Client: The target is a YlbF family regulator from a Syntrophomonadaceae bacterium.

Target sequence: MSVFQKAKELALEIKQSQEYQEVRRTGQDVQNNEEARQIVEDIQNAQAQIEFFQNSGMPPSEEQIEEFNNIRLKMQGNSLIQAYLKAQDDYSQLMQQINQSISDEVNN

Starting nanobody, numbered sequentially: EVQLVESGGGLVQAGGSLRLSCAASGSISSVDFIGWYRQAPGKQRVVVASIFINGLKIYSNSVKGRFTISRDNAKNTVYLQMNSLKPEDTAVYYCWLRTESGERYWGQGTQVTVSS

Here is the predicted structure of the unmutated complex.
């Protein structure tokens, strides 16, 4: 069995993890909730507007910065978005542990 | 340096379909999200669909159920399948990518025109 086949088997096991499944579950909750989805869309559009003006040589206005920060506050207060961010962090920690285990074995 | 190149735009009748592609050149070590934006004449550029890290997909209300975003990691390519196109979908469509380190890349855009 090749190294690449073993990597594929590892990926299948990662997909069975609680961390992976929680990222997918919480992500689906955000996608299916109109308020949460709208907050995500709003932050994406606000960021894009700031970048558009910066690329044109114009600094973002105080109103654009305030709008962006107000949307960030809405994200902080939305339980579905916060659950998704927590799950994403837990998944990232799992991936770091897996990478560390591989590195430890290869370099031992 | 990452370059994004969109393709697949064109003229299509209402009710028709198009598939947009966004090919990334260069190394993308860490991706915060990647997606599609569009800008209609005289309007602001707005998000259409996004894929976040670990596969979360978000669609704007105007395209949900009609558009599908997907990613082929082996080809460093993101797709936007656009079905049931309407004249209000007429716009220049831009691919956008943001890395975890905050680097941002836009494509040059591809024109989509939907005739009634």
């Amino acid at each position: 069995m090749s190294v690449f086949q073993k990597a594929k088997e590892l990926a299948l096991e990662i997909k069975q993890s609680q961390e992976y499944q929680e990222v997918r579950r919480t992500g689906q909750d955000v996608q299916n909730n109109e308020e949460a989805r709208q907050i995500v869309e709003d932050i994406q559009n606000a960021q894009a507007q700031i970048e558009f003006f910066q690329n044109s040589g114009m600094p973002p206005s105080e109103e654009q910065i305030e709008e962006f920060n107000n949307i960030r506050l809405k994200m902080q207060g939305n339980s579905l978005i916060q659950a998704y961010l927590k799950a994403q962090d837990d998944y990232s920690q799992l991936m770091q542990q897996i990478n560390q285990s591989i590195s430890d074995e290869v370099n031992n | 340096e990452v370059q994004l190149v969109e393709s697949g735009g064109g003229l299509v009748q209402a009710g028709g379909s198009l598939r947009l592609s966004c090919a990334a050149s260069g190394s993308i070590s860490s991706v915060d999200f990647i997606g599609w934006y569009r800008q209609a004449p005289g309007k602001q550029r707005v998000v259409v669909a996004s894929i976040f890290i670990n596969g979360l997909k978000i669609y704007s209300n105007s395209v949900k159920g009609r558009f599908t975003i997907s990613r082929d990691n082996a080809k460093n390519t993101v797709y936007l399948q656009m079905n049931s196109l309407k004249p209000e979908d007429t716009a220049v469509y831009y691919c956008w990518l943001r890395t975890e380190s905050g680097e941002r890349y836009w494509g040059q855009g591809t024109q989509v025109t939907v005739s009634s």

Consultant: Every structure and outcome here comes from computation, not from laboratory measurement.

Client: What do the binder mutations I53L in CDR2 and W96R in CDR3 do?

Consultant: They are predicted to be helpful, and this mutant becomes the reference, the best design so far. Trp96 only rests against the target's Glu51, whereas the positive Arg96 forms a salt bridge with it and a hydrogen bond to target Gln44. Leu53 settles against target Gln88, which Ile53 only grazes. Either mutation could be responsible.

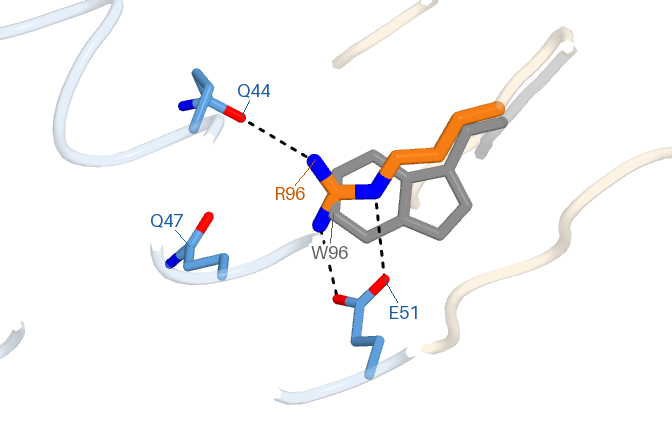
W96R beside target Gln44, Gln47 and Glu51, with the old side chain gray, the new one orange and target residues blue. These views use one predicted model apiece and draw its polar contacts as dashes; the text counts only contacts that most of the models share.

Client: What about adding G55N and L56V in CDR2?

Consultant: That is a predicted gain, and both join the reference. Gly55 hardly reaches target Arg24, while Asn55 makes a backbone hydrogen bond to it. Val56 keeps leucine's contacts with target Gly27 and Tyr84 and adds Val23. The shorter side chain may let the loop sit closer, though its contribution is not isolated.

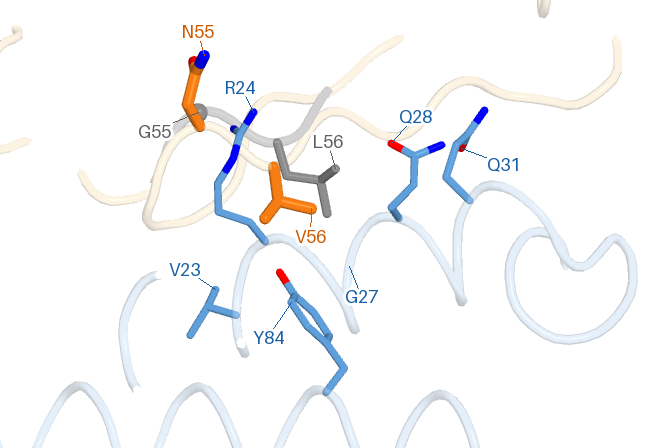
L56V and G55N with target Val23, Arg24, Gly27 and Tyr84.

Client: And L53I with I58L, also in CDR2?

Consultant: The pair is predicted to be harmless but no improvement, so the reference stays. Binder residue 53 trades target Tyr91 for Gln88. Leu58 touches target Gln31 and Arg37 as well as Val40, but the binder's Ser60 and Lys64 lose contacts, perhaps evening things out.

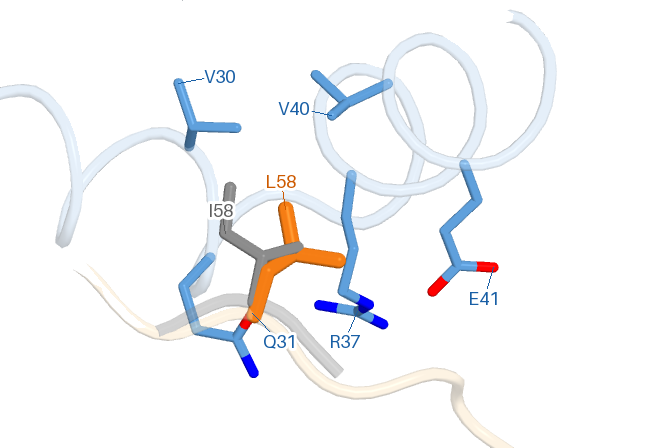
I58L among target Val30, Gln31, Arg37, Val40 and Glu41.

Client: How do the CDR2 mutations N54D and Y59E fare?

Consultant: They bring a large predicted loss. Asn54 lies against target Tyr20, Val23 and Tyr91 and makes a backbone hydrogen bond to Arg24; Asp54 holds no lasting contact. Glu59 loses tyrosine's backbone bond to target Gln31. A charge plausibly suits the largely hydrophobic patch around binder position 54 poorly, but both mutations may contribute.

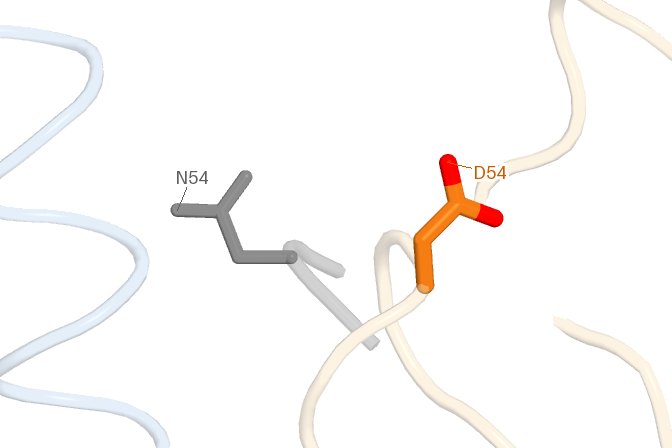
N54D, with the old binder laid onto the new pose and no target residue near enough to draw.

Client: What happens with L53M and N54R?

Consultant: This mutant ranks worse. Of asparagine's target partners, Arg54 keeps only Tyr91, while Met53 touches target Gln88 in place of Tyr91. The binder's Val56 also leaves target Val23. A long, charged side chain may keep the loop from seating closely.

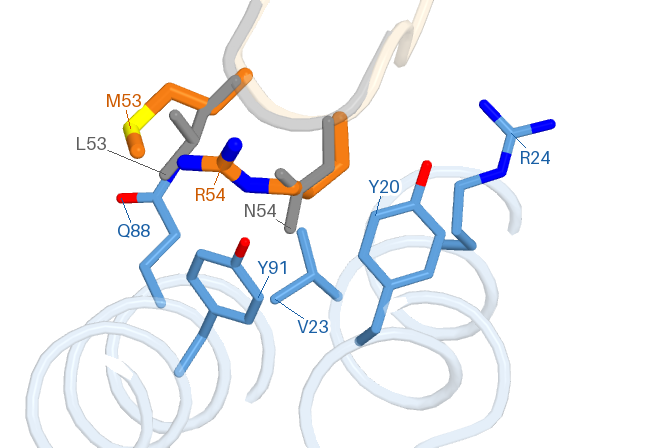
N54R and L53M with target Tyr20, Val23, Arg24, Gln88 and Tyr91.

Client: Suppose L53I and V56L restore two starting residues?

Consultant: The predicted effect is negative. Ile53 adds target Gln88, but Leu56 gives up target Val23, and the binder's Asn54 loses its backbone bond to target Arg24. Since L53I also appears in a neutral pair, suspicion falls on the larger residue at 56.

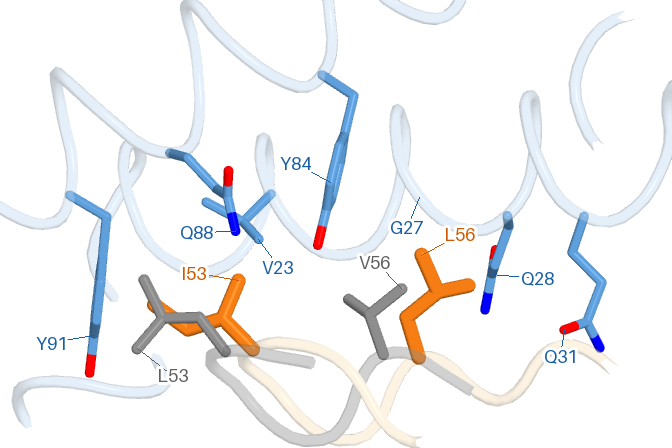
V56L and L53I with target Val23, Gly27, Tyr84, Gln88 and Tyr91.

Client: What of N54W together with V56I?

Consultant: They are computed to be strongly unfavorable. Trp54 still lies against target Tyr20, Val23 and Tyr91, but lacks the backbone bond to Arg24. Ile56 keeps target Gly27 while exchanging Val23 and Tyr84 for Gln31. Both mutations add bulk, which suggests that this stretch of CDR2 has little room to spare.

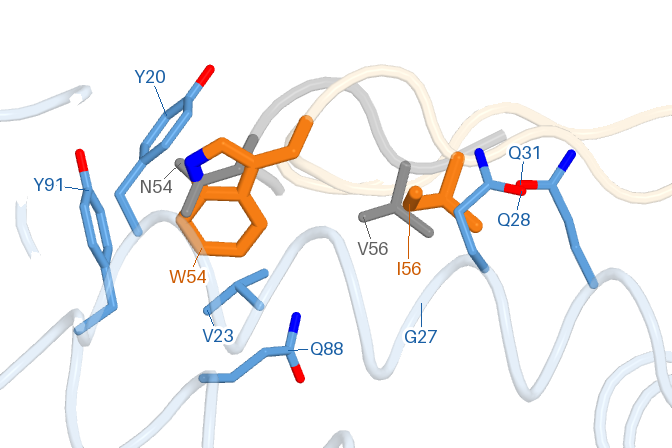
N54W and V56I with target Tyr20, Val23, Gly27, Gln31 and Tyr91.

Client: How about S50L in CDR2 and R104L in CDR3?

Consultant: The mutant ranks far worse. In the reference, Ser50 hydrogen-bonds to target Gln44 and Arg104 forms a salt bridge with target Glu51. A leucine side chain can do neither, which is a plausible cause, but the mutant cannot be placed reliably on the target, so its contacts are unknown.

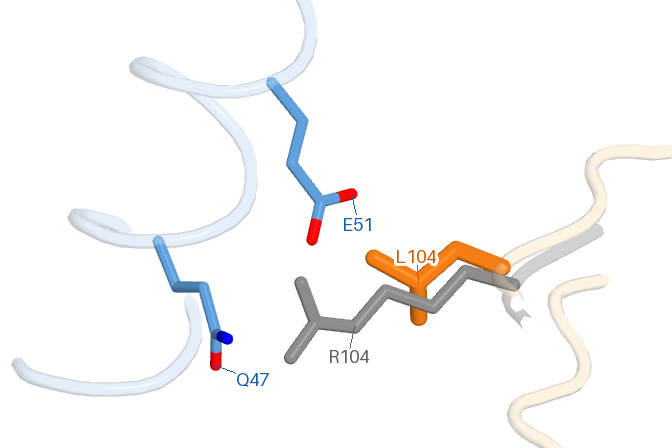
R104L near target Gln47 and Glu51, with the mutant laid onto the reference pose.

Client: And R96L with R104D, both in CDR3?

Consultant: They are predicted to be very harmful, and no trustworthy pose emerges. Both arginines pair with target Glu51 in the reference. The mutations remove both positive charges and introduce a negative one, which would be expected to repel that glutamate.

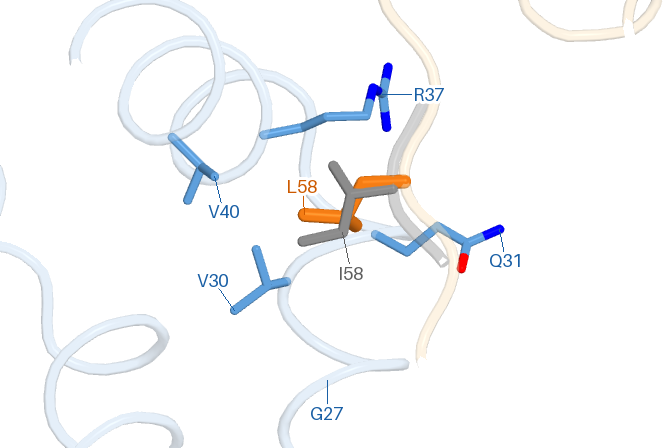
I58L, from a separate mutant discussed next, with target Gly27, Val30, Gln31, Arg37 and Val40.

Client: Just before that mutant in the series comes I58L with R96W. How does it compare with the same reference?

Consultant: It is computed to be unfavorable. Trp96 only brushes target Glu51, so that salt bridge disappears, although the binder's Trp106 gains a hydrogen bond to the glutamate. Leu58 adds target Val30 and Gln31 to Val40. Tryptophan may suit this pose less well than arginine, but I58L could share the blame.

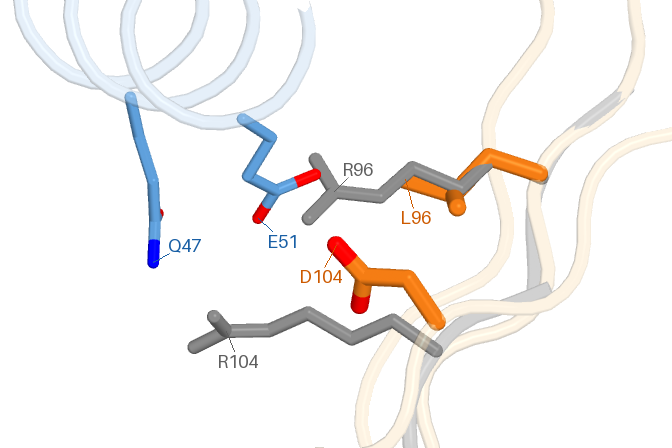
For comparison, R104D and R96L near target Gln47 and Glu51, with that mutant laid onto the reference pose.

Client: What do L53F and I58L give?

Consultant: A predicted loss. Phe53 reaches target Gln88 as well as Tyr91, and Leu58 adds target Gln31 and Arg37. Between them, however, the binder's Asn55 loses its backbone bond to target Arg24, and Val56 parts from target Tyr84. The added contacts may come at the expense of the loop's overall fit.

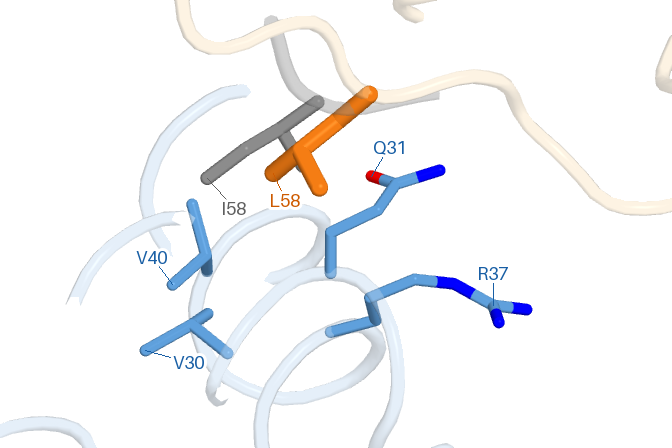
I58L with target Val30, Gln31, Arg37 and Val40.

Client: What about two threonines, S50T and I58T?

Consultant: The predicted effect is strongly negative, with no dependable pose to inspect. Threonine keeps the hydroxyl that Ser50 offers target Gln44 but adds a methyl that might crowd it. At 58 it offers target Val40 less hydrophobic surface than isoleucine does. Either could matter.

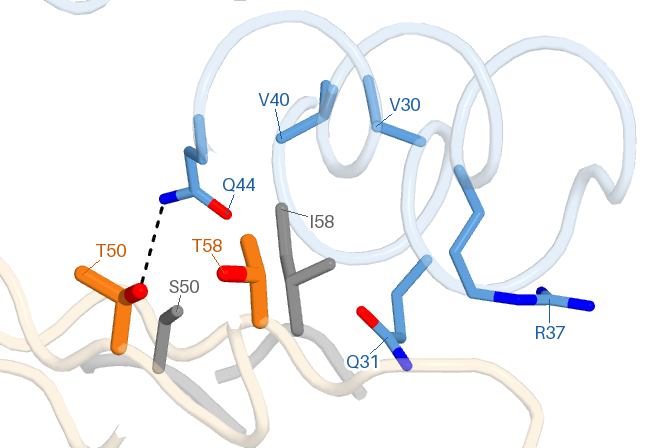
I58T and S50T with target Val30, Gln31, Arg37, Val40 and Gln44.

Client: How does F33T in CDR1 do alongside Y59H?

Consultant: The pair is computed to be neutral and is not carried forward. Phe33 only skims target Gln44, and Thr33 has no consistent partner. His59 preserves the hydrogen bond to target Gln31, which runs through the backbone and so need not depend on tyrosine.

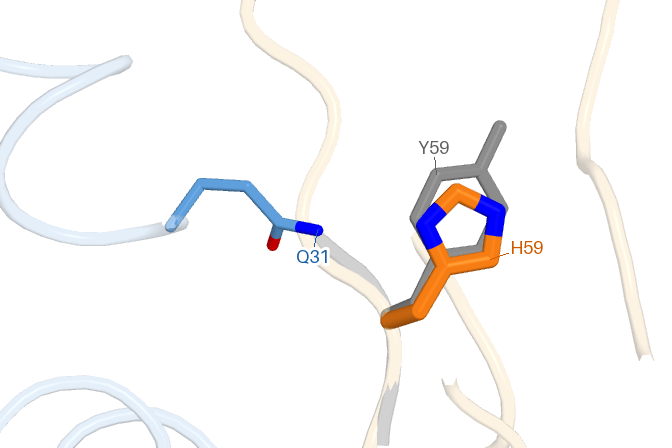
Y59H beside target Gln31.

Client: And N55G with I58L?

Consultant: This one ranks worse. Gly55 loses the backbone bond to target Arg24, while Leu58 again adds target Gln31 and Arg37. The binder's Phe52 also comes away from target Val40. Glycine's flexibility may loosen the loop, although its effect is not separated from that of I58L.

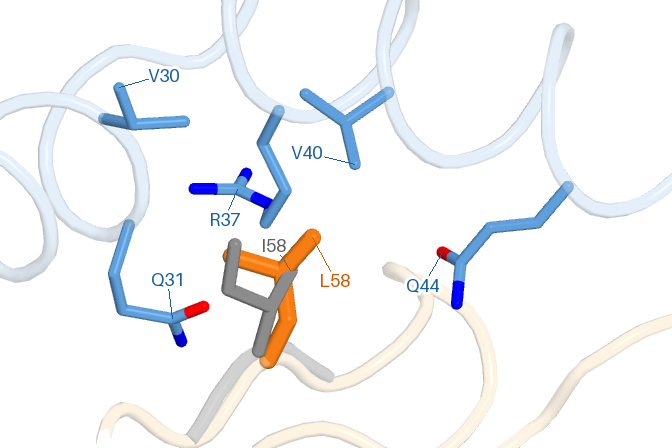
I58L with target Val30, Gln31, Arg37, Val40 and Gln44.

Client: What if I58L comes with R104E?

Consultant: That is a large predicted loss. Glu104 has no stable contact where arginine bridges to target Glu51. The binder shifts, carrying Leu58 from target Val40 to Gln47, and its Ser50 and Asn55 lose their hydrogen bonds. Charge reversal is the likelier cause, since the other mutants containing I58L suffer less or not at all.

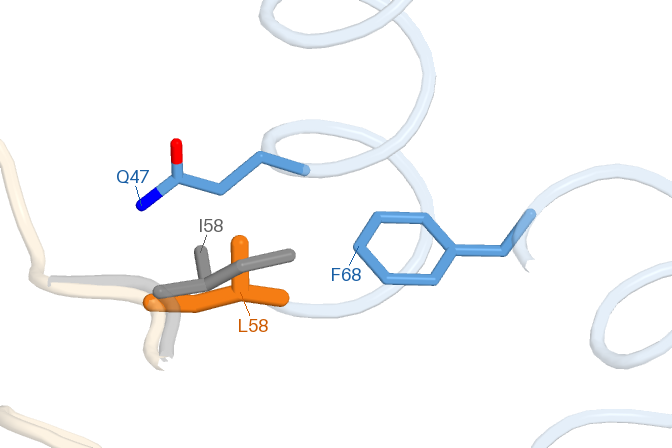
I58L with target Gln47 and Phe68, the old binder laid onto the new pose.

Client: What do N54V and R96Y do?

Consultant: They are computed to be favorable, and the mutant becomes the reference. Val54 keeps target Val23, drops Tyr20, Arg24 and Tyr91, and makes a backbone hydrogen bond to Tyr84. Tyr96 scarcely meets target Glu51, giving up the salt bridge. The pose shifts, bringing the binder's Phe33 against target Val40 and Gln44, while framework Tyr37 hydrogen-bonds to the backbone of that glutamine. Compact, nonpolar valine may suit target Val23, but the contacts do not reveal which mutation drives the gain.

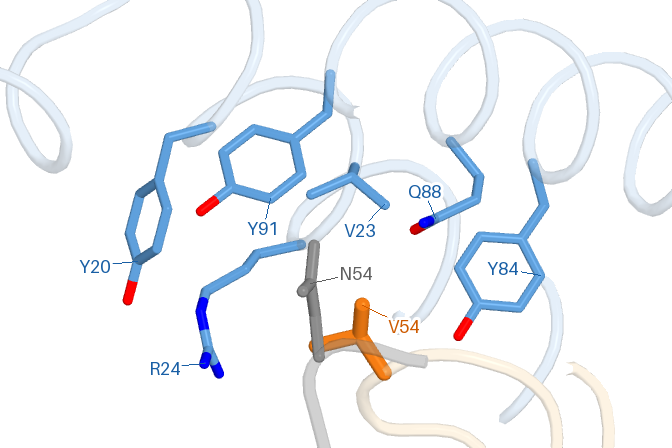
N54V with target Tyr20, Val23, Arg24, Tyr84, Gln88 and Tyr91.

Client: Which design is best overall?

Consultant: That last mutant, which ranks far better than the start and has a confidently predicted interface. It carries I53L, N54V, G55N, L56V and W96Y.

Final sequence: EVQLVESGGGLVQAGGSLRLSCAASGSISSVDFIGWYRQAPGKQRVVVASIFLVNVKIYSNSVKGRFTISRDNAKNTVYLQMNSLKPEDTAVYYCYLRTESGERYWGQGTQVTVSS

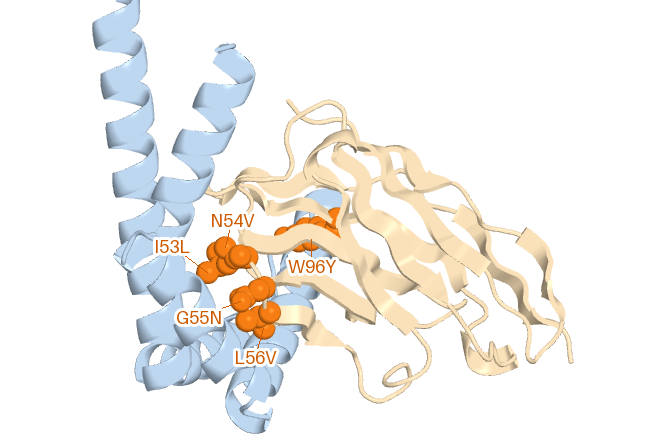
The final complex, with the target pale blue, the binder pale orange and side chains that differ from the start as orange spheres.

Client: So what does this target want from a binder?

Consultant: The predictions favor a closely fitting, mostly hydrophobic CDR2 against the target's helices. The binder's Phe52 and Leu53 cover target Tyr84 and Leu85, its Val54 and Val56 meet target Val23 and Gly27 respectively, and its Ile58 lies on target Val40. Among these they favor small polar residues, with Asn55 bonding to target Arg24 and Tyr84, and Ser50 to target Gln44. The binder's Phe33, Tyr37 and Val47 also gather around that glutamine.

In CDR3, they favor a positive Arg104 facing target Glu51, while position 96 can do without a charge, at least as tyrosine alongside Val54. They disfavor charge or great bulk at binder position 54, glycine at 55, residues larger than valine at 56 or serine at 50, and leucine or an acid at 104. Because every mutant changes two residues, each single-position preference remains an inference.